# Mutational analysis of a nanobody designed against Rpo4

Target, DNA-directed RNA polymerase subunit Rpo4 from Methanobacteriaceae: MIPMIGKKVLESEPVSMAEVKEILEKFGEDHELTYEQNLVLDHVTRFSRLDPEKSRELVEELMDIPNIKRRHAVKIADIMPVDISDLRLIFAKERVPIKADDLPGILEVIDKYRVE

Starting binder, a 125-residue nanobody (VHH): QVQLQESGGGLVQAGGSLRLSCTTSGFTDHIRVVSWFRQAPGEEREFVGAISRYGRWTDYADSVKGRFTISRDNAKNTFYLQMNSLKTEDTAVYYCAALVFGGRGYPGSEYYQYWGQGTQVTVSS

The two are predicted to dock like this:
Amino acid sequence: MIPMIGKKVLESEPVSMAEVKEILEKFGEDHELTYEQNLVLDHVTRFSRLDPEKSRELVEELMDIPNIKRRHAVKIADIMPVDISDLRLIFAKERVPIKADDLPGILEVIDKYRVE
Amino acid sequence: QVQLQESGGGLVQAGGSLRLSCTTSGFTDHIRVVSWFRQAPGEEREFVGAISRYGRWTDYADSVKGRFTISRDNAKNTFYLQMNSLKTEDTAVYYCAALVFGGRGYPGSEYYQYWGQGTQVTVSS
Repeated sequence: MIPMIGKKVLESEPVSMAEVKEILEKFGEDHELTYEQNLVLDHVTRFSRLDPEKSRELVEELMDIPNIKRRHAVKIADIMPVDISDLRLIFAKERVPIKADDLPGILEVIDKYRVE
Repeated sequence: QVQLQESGGGLVQAGGSLRLSCTTSGFTDHIRVVSWFRQAPGEEREFVGAISRYGRWTDYADSVKGRFTISRDNAKNTFYLQMNSLKTEDTAVYYCAALVFGGRGYPGSEYYQYWGQGTQVTVSS
């Protein structure tokens, strides 16, 4: 099977690993998951950092910050970077004009959701 | 290194109010969260509440929500715990603590790097 589950949805609008977990768990309530779907569910269950609701809240709060797009916010929610250095790495690939002075404020938003 | 010192503890009647202060000094630029914890005799240290370094957010334990308020004084690197409607169950040693490393949750006392010496709060009936 081509990557059917998330291909269209994930390519048109990014979703966090916590949201993928929620989608697969809800779908699996009424259907038997395929082998590939179970592999994805195992992966996102193992590596997601936040509840789906908290992940959505963090993504929305980050997108209120200038120059942060959804793809950046989703990556932040998946990784939950712990310091400025980690946060810089997420932005470096994208060549986004995030000022160094703005990074502590972004990290402060992340820390609000770091409850475990 | 960061130094913290609490003040403002004392004896107060139930229903009363008390304001604790936490003065931070030293290398404070790296503080991420300042929190208040408390410890009653024979009990483990309990999360009371937190404020982010720049005050963007606060959080409180359910047991004190609506009664306690954390604030900061931008000019003095001082953080406050305003305690209202005090109950005898609030009797404890109160500590302020600073979290300077990320990767762990702010309600967990074991993750804090710097602590004050504590100030006693006693609530009489």

The site comprised a helix near the target's C terminus, the tail following it and a loop bearing V82. Binder R32, in CDR1, formed a salt bridge with target D111. CDR2 gathered around target E108, while Y106 and P107 of CDR3 lay against target V115 in the tail.

All structures and binding outcomes were computational predictions, and none was measured. Numbering is sequential along each chain and follows no antibody scheme. Mutations were made in the binder, each time on the best design so far, termed the parent sequence.

## Candidate 1

The mutations were R to G at position 104 and P to V at position 107. R104 had grazed target R114 and E116, and P107 had rested on target V115. Following these mutations, the complex showed severely impaired predicted binding, and neither was retained. No reliable pose emerged, and this comparison could not separate their effects.

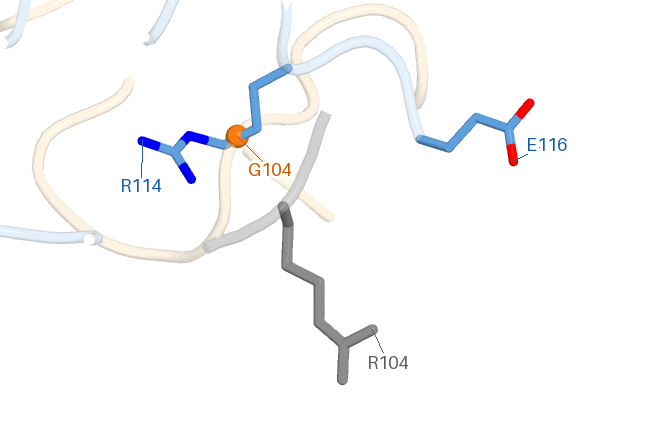
R to G at position 104, overlaid on the parent pose near target R114 and E116, with the old side chain gray, the new orange and target residues blue. Throughout, dashed lines are the polar contacts of just the one model drawn; the discussion ignores those that don't recur across predictions.

## Candidate 2

R to G at position 104 was made alone, removing the side chain near target R114 and E116. The computed consequence for complex formation was a large loss, and the parent sequence stood. The binder could not be placed with confidence. Because R104 made so little contact, added flexibility in this version of CDR3 was a plausible cause.

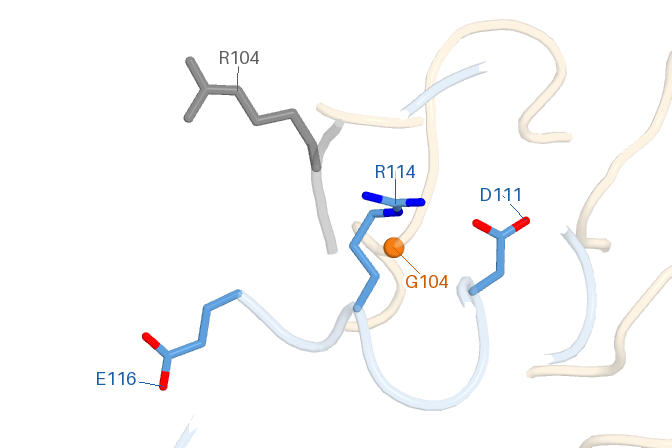
R to G at position 104, overlaid on the parent pose near target D111, R114 and E116.

## Candidate 3

R to G at position 104 was paired with G to R at position 108, where glycine had no stable target contact. The modeled complex suggested that the pair loosened binding relative to the parent sequence, which was kept.

G104 formed backbone hydrogen bonds with target D111 and R114, and binder G103 formed one with target D111, but R108 found no consistent partner. Binder R32 lost its contacts with target V82 and L107, and binder W57 no longer packed against target D111. These losses may have outweighed the gains.

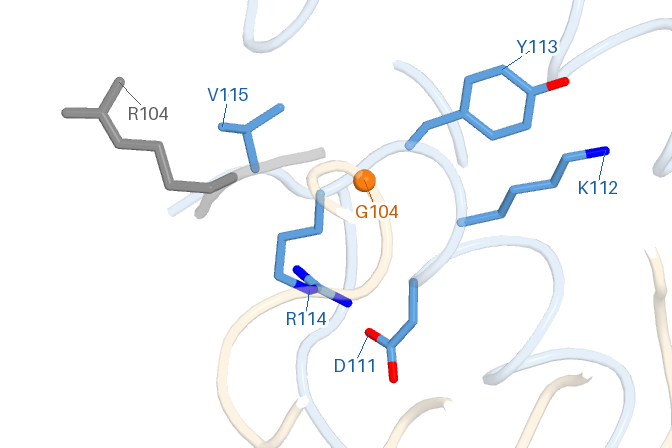
R to G at position 104, with the parent binder overlaid on the new pose beside target D111 through V115.

## Candidate 4

The mutations were S to Y at position 52 and P to R at position 107. S52 had hydrogen-bonded to target E108, and P107 had contacted target V115. Against the target, this candidate was predicted to perform far worse than the parent sequence and was dropped. It had no dependable pose. Tyrosine may have been too bulky beside target E108, although its effect was not isolated.

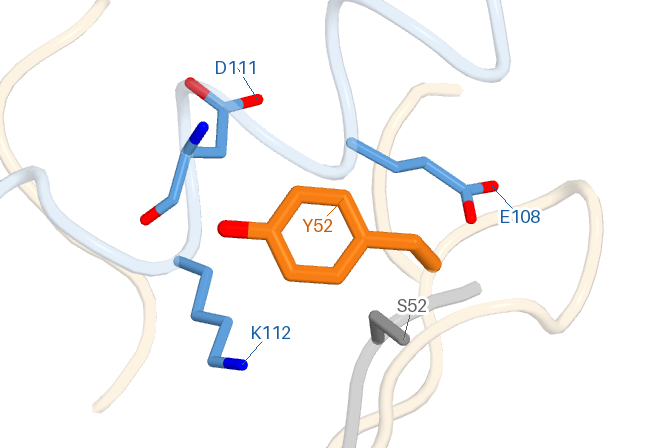
S to Y at position 52, with target E108, D111 and K112.

## Candidate 5

This candidate combined R to N at position 32 with G to Y at position 103. R32 had engaged target V82, L107 and D111, while G103 had brushed target V82 and R114. Predicted affinity was sharply lowered, and the parent sequence stood. No convincing complex was obtained. Short, neutral asparagine could not preserve the salt bridge, and tyrosine may have crowded CDR3.

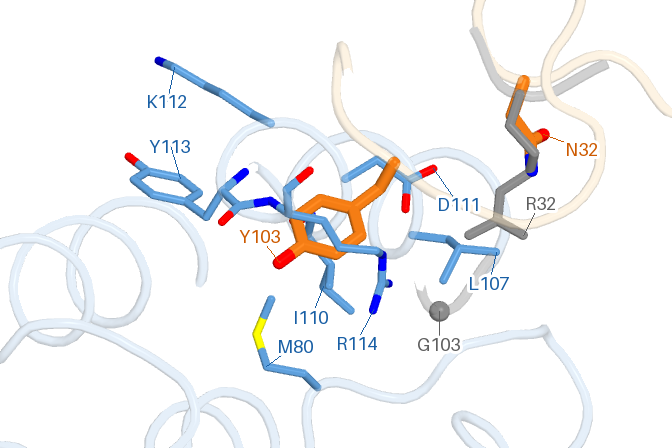
R to N at position 32 and G to Y at position 103, overlaid on the parent pose near target L107, D111 and R114.

## Candidate 6

R to Y at position 53 altered a residue whose backbone hydrogen-bonded to target E108. Its computed effect on binding was favorable, and the candidate became the parent sequence. Y53 kept the same bond, so the contacts did not explain the gain.

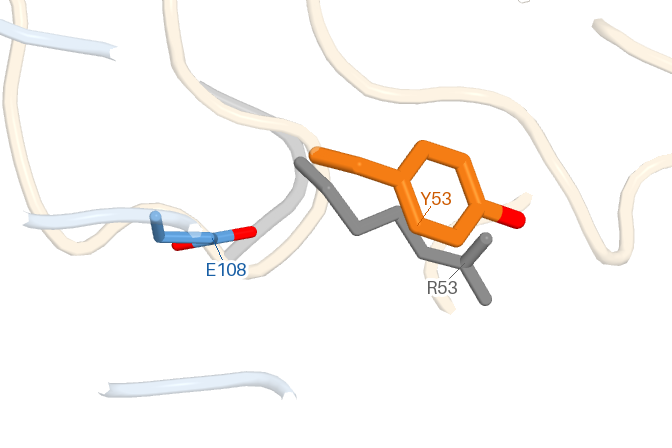
R to Y at position 53, with target E108.

## Candidate 7

G to M at position 105 replaced a glycine that shared a backbone hydrogen bond with target E116. Following this mutation, the complex showed greatly impaired predicted binding, and glycine was retained. The binder had no well-defined placement, suggesting that the loop needed glycine's small size or backbone freedom to lie along the target's tail.

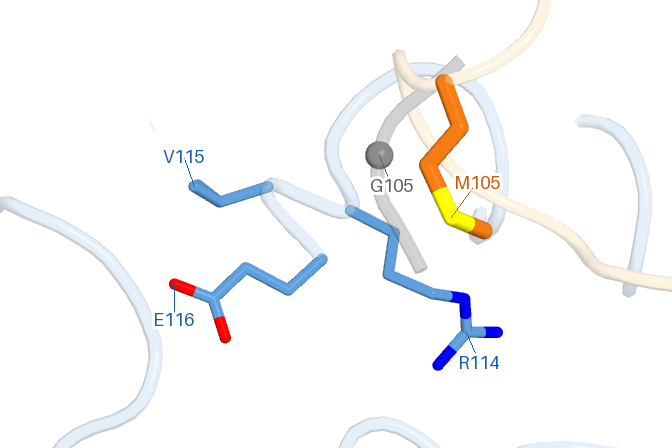
G to M at position 105, with target R114, V115 and E116.

## Candidate 8

S to E at position 52 removed a hydrogen-bond partner of target E108, and G to F at position 103 added a ring near target V82 and R114. The predicted consequence was a large loss of binding, and both were discarded. No trustworthy pose was found. Repulsion between binder E52 and target E108, or crowding by phenylalanine, could have been responsible.

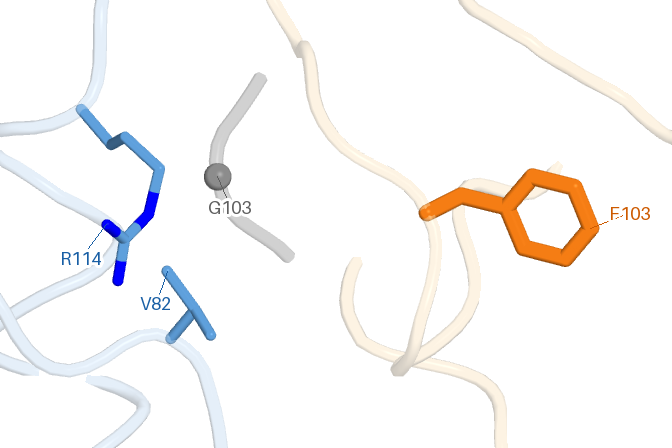
G to F at position 103, overlaid on the parent pose near target V82 and R114.

## Candidate 9

The mutations were Y to V at position 53 and G to A at position 103. Y53 had bonded through its backbone to target E108, and G103 had lightly contacted target V82 and R114. Modeling suggested much looser binding, and the parent sequence was kept. The pose was uncertain. Position 103 may not accommodate even a methyl group, although valine could also have distorted CDR2.

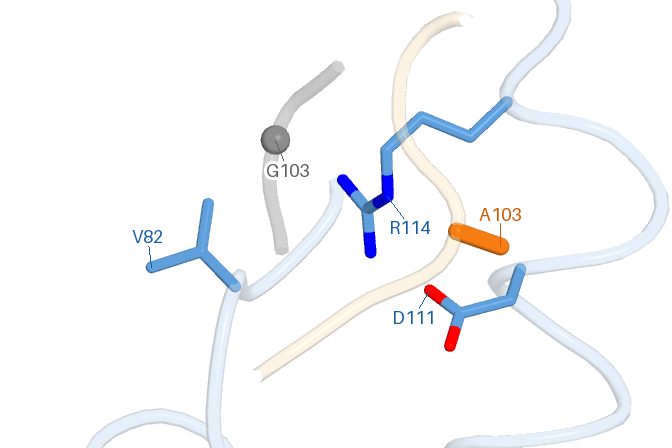
G to A at position 103, overlaid on the parent pose near target V82, D111 and R114.

## Candidate 10

P to V at position 107 was combined with G to R at position 108. P107 had rested on target V115, and G108 had lacked a steady partner. This candidate was predicted to perform better against the target than the parent sequence, and replaced it.

V107 formed a backbone hydrogen bond with target V115 and packed against target V115 and E116, while R108 made a salt bridge with target E116. Binder Y106 gained packing against target R114 and a backbone bond to target V115. Valine has the amide hydrogen that proline lacks, so extended backbone pairing and charge complementarity may both have helped.

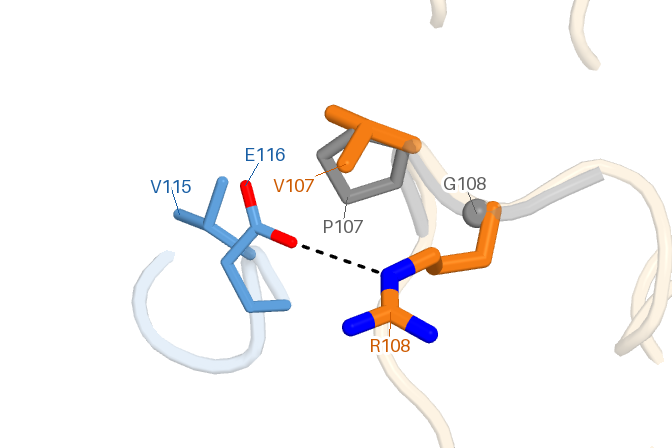
P to V at position 107 and G to R at position 108, with target V115 and E116.

## Candidate 11

The mutations were S to D at position 52 and G to E at position 105. S52 had bonded to target E108, and G105 had skimmed target R114 through E116. Computed affinity fell far below that of the parent sequence, which remained in place. No reliable complex emerged. The new carboxylates may have been repelled by target E108 and E116, and position 105 again lost its glycine.

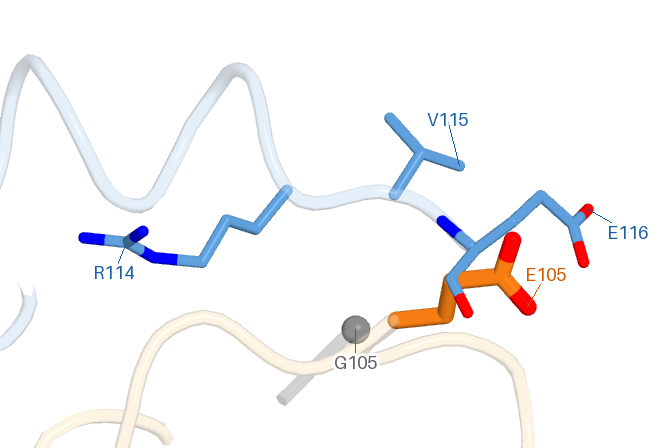
G to E at position 105, overlaid on the parent pose near target R114, V115 and E116.

## Candidate 12

Y to R at position 53 accompanied R to G at position 104. Y53 had made a backbone bond to target E108, and R104 had grazed target R114. The predicted effect on binding was favorable, and both mutations entered the parent sequence.

R53 only brushed target P104 and E108, as G104 did target R114. However, binder Y54 gained packing against target P104 and G105, and binder G55 gained a backbone bond to target E108. Neither mutation could be credited alone. This sequence differed from candidate 1 only by R108 and from candidate 3 only by V107, suggesting that binder G104 was suitable only when both helped secure CDR3.

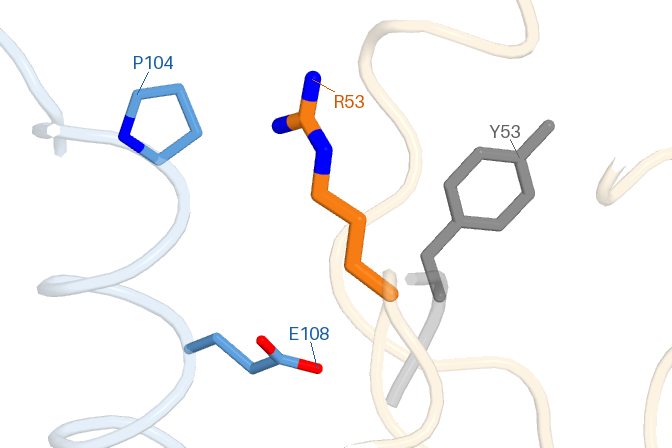
Y to R at position 53, with target P104 and E108.

## Candidate 13

The mutations were R to H at position 53 and G to A at position 55. R53 had lightly touched target P104 and E108, and the G55 backbone had bonded to target E108. Following these mutations, predicted binding was severely impaired, and neither was kept.

H53 made a backbone bond to target E108, but A55 lost its own, and binder Y54 lost its packing against target G105. The CDR2 turn may have required glycine, although histidine's contribution was unresolved.

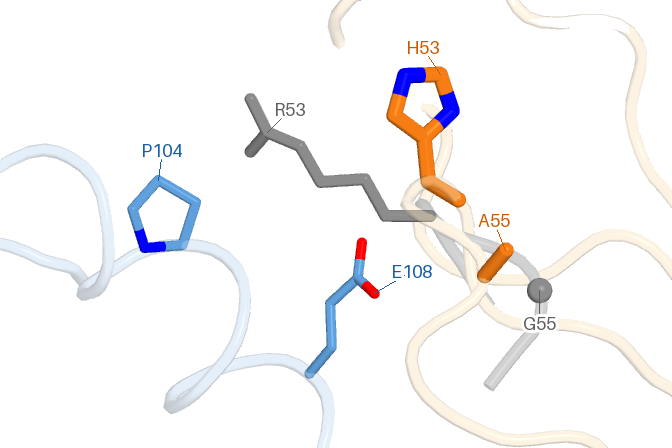
R to H at position 53 and G to A at position 55, with target P104 and E108.

## Candidate 14

R to S at position 32 was paired with Y to K at position 106. R32 had formed the salt bridge with target D111, and Y106 had lain against target K112, R114 and V115. The computed consequence was a large loss of binding, and the parent sequence stood. The binder could not be confidently positioned. Likely causes were the missing salt bridge and the placement of lysine beside two basic target residues.

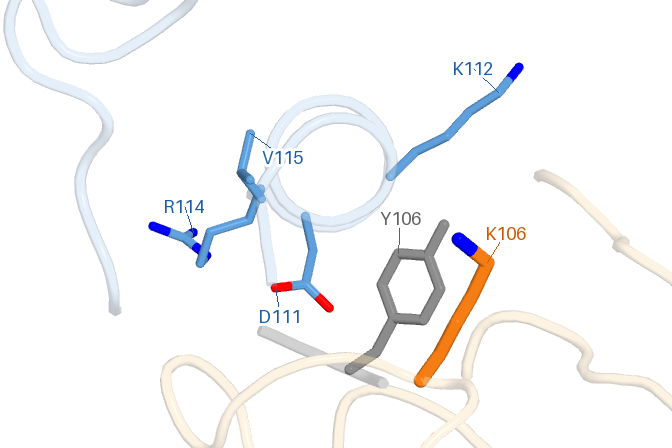
Y to K at position 106, with target D111, K112, R114 and V115.

## Candidate 15

The mutations were R to N at position 56 and G to Y at position 105. R56 had formed a salt bridge with target E61 and contacted target E108 and V109, while G105 had skimmed the target's tail. Modeling suggested far looser binding, and both were rejected. No dependable pose remained. Loss of glycine could have sufficed, as in candidate 7, and the missing charge may have added to it.

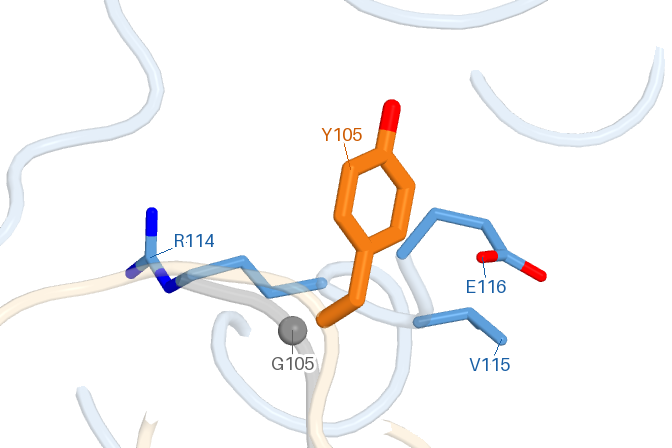
G to Y at position 105, overlaid on the parent pose near target R114, V115 and E116.

## Candidate 16

R to L at position 53 accompanied Y to G at position 106. R53 had made only marginal contact, whereas Y106 had both packed against the target's tail and paired with its backbone. The candidate was predicted to perform far worse than the parent sequence and was set aside. Its placement was uncertain. Removal of the aromatic ring was the likelier cause, though it was not tested alone.

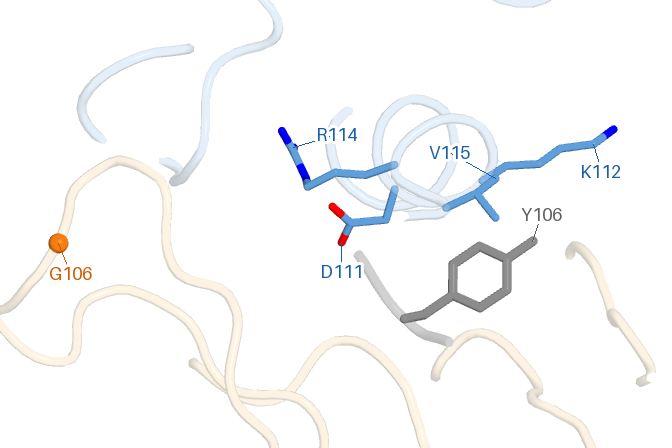
Y to G at position 106, overlaid on the parent pose near target D111, K112, R114 and V115.

## Candidate 17

This candidate carried S to R at position 52 and G to R at position 105. S52 had hydrogen-bonded to target E108, and G105 had lain lightly along the target's tail. Expected affinity was greatly lowered, and the parent sequence was retained. No convincing pose was obtained. Although acidic target residues lay near both positions, arginine may have been too large for one or both.

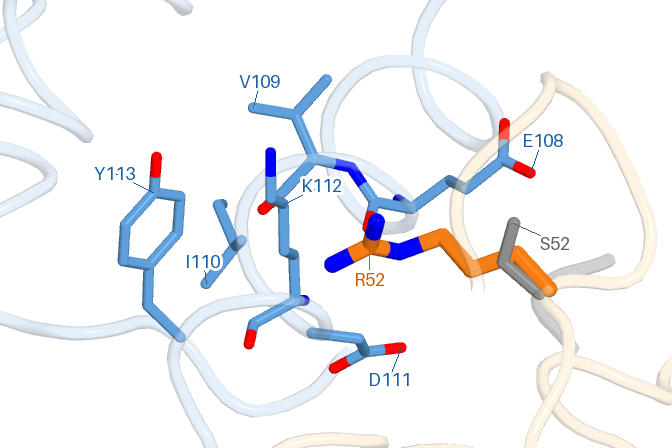
S to R at position 52, with target E108 through Y113.

## Best design and requirements of the site

Candidate 12 was the best design overall: QVQLQESGGGLVQAGGSLRLSCTTSGFTDHIRVVSWFRQAPGEEREFVGAISRYGRWTDYADSVKGRFTISRDNAKNTFYLQMNSLKTEDTAVYYCAALVFGGGGYVRSEYYQYWGQGTQVTVSS

Its predicted binding was far better than that of the starting binder, and its interface was modeled with confidence. The net mutations were R to G at position 104, P to V at position 107 and G to R at position 108.

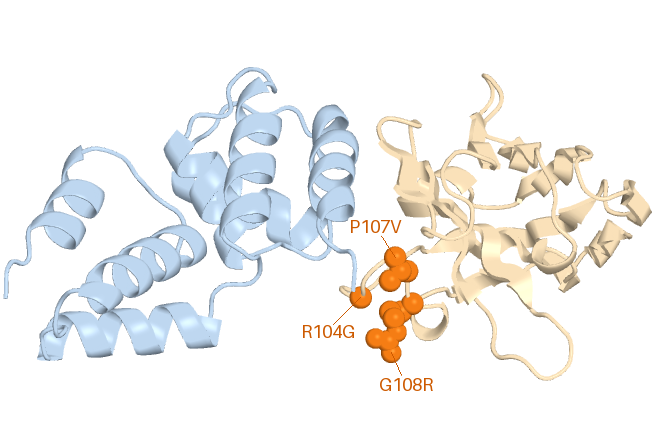
The whole final complex, with the target pale blue, the binder pale orange and side chains that differ from the start as orange spheres.

Along the target helix, the predictions favored binder R32 opposite target D111 and a small hydrogen-bonding serine at position 52 beside target E108. Binder Y54 and W57 supplied aromatic packing, G55 a backbone bond to target E108, and R56 a salt bridge with target E61. These preferences rested on contacts and paired mutations, with no single-mutation tests.

Along the target's tail, the predictions favored aromatic Y106, a residue capable of backbone pairing such as V107, and R108 beside target E116. Binder G104 fared well only when V107 and R108 were both present. The predictions argued against larger or charged residues at binder position 52, against losing R32, R56 or Y106, and against replacing the glycines at positions 55, 103 and, most clearly, 105.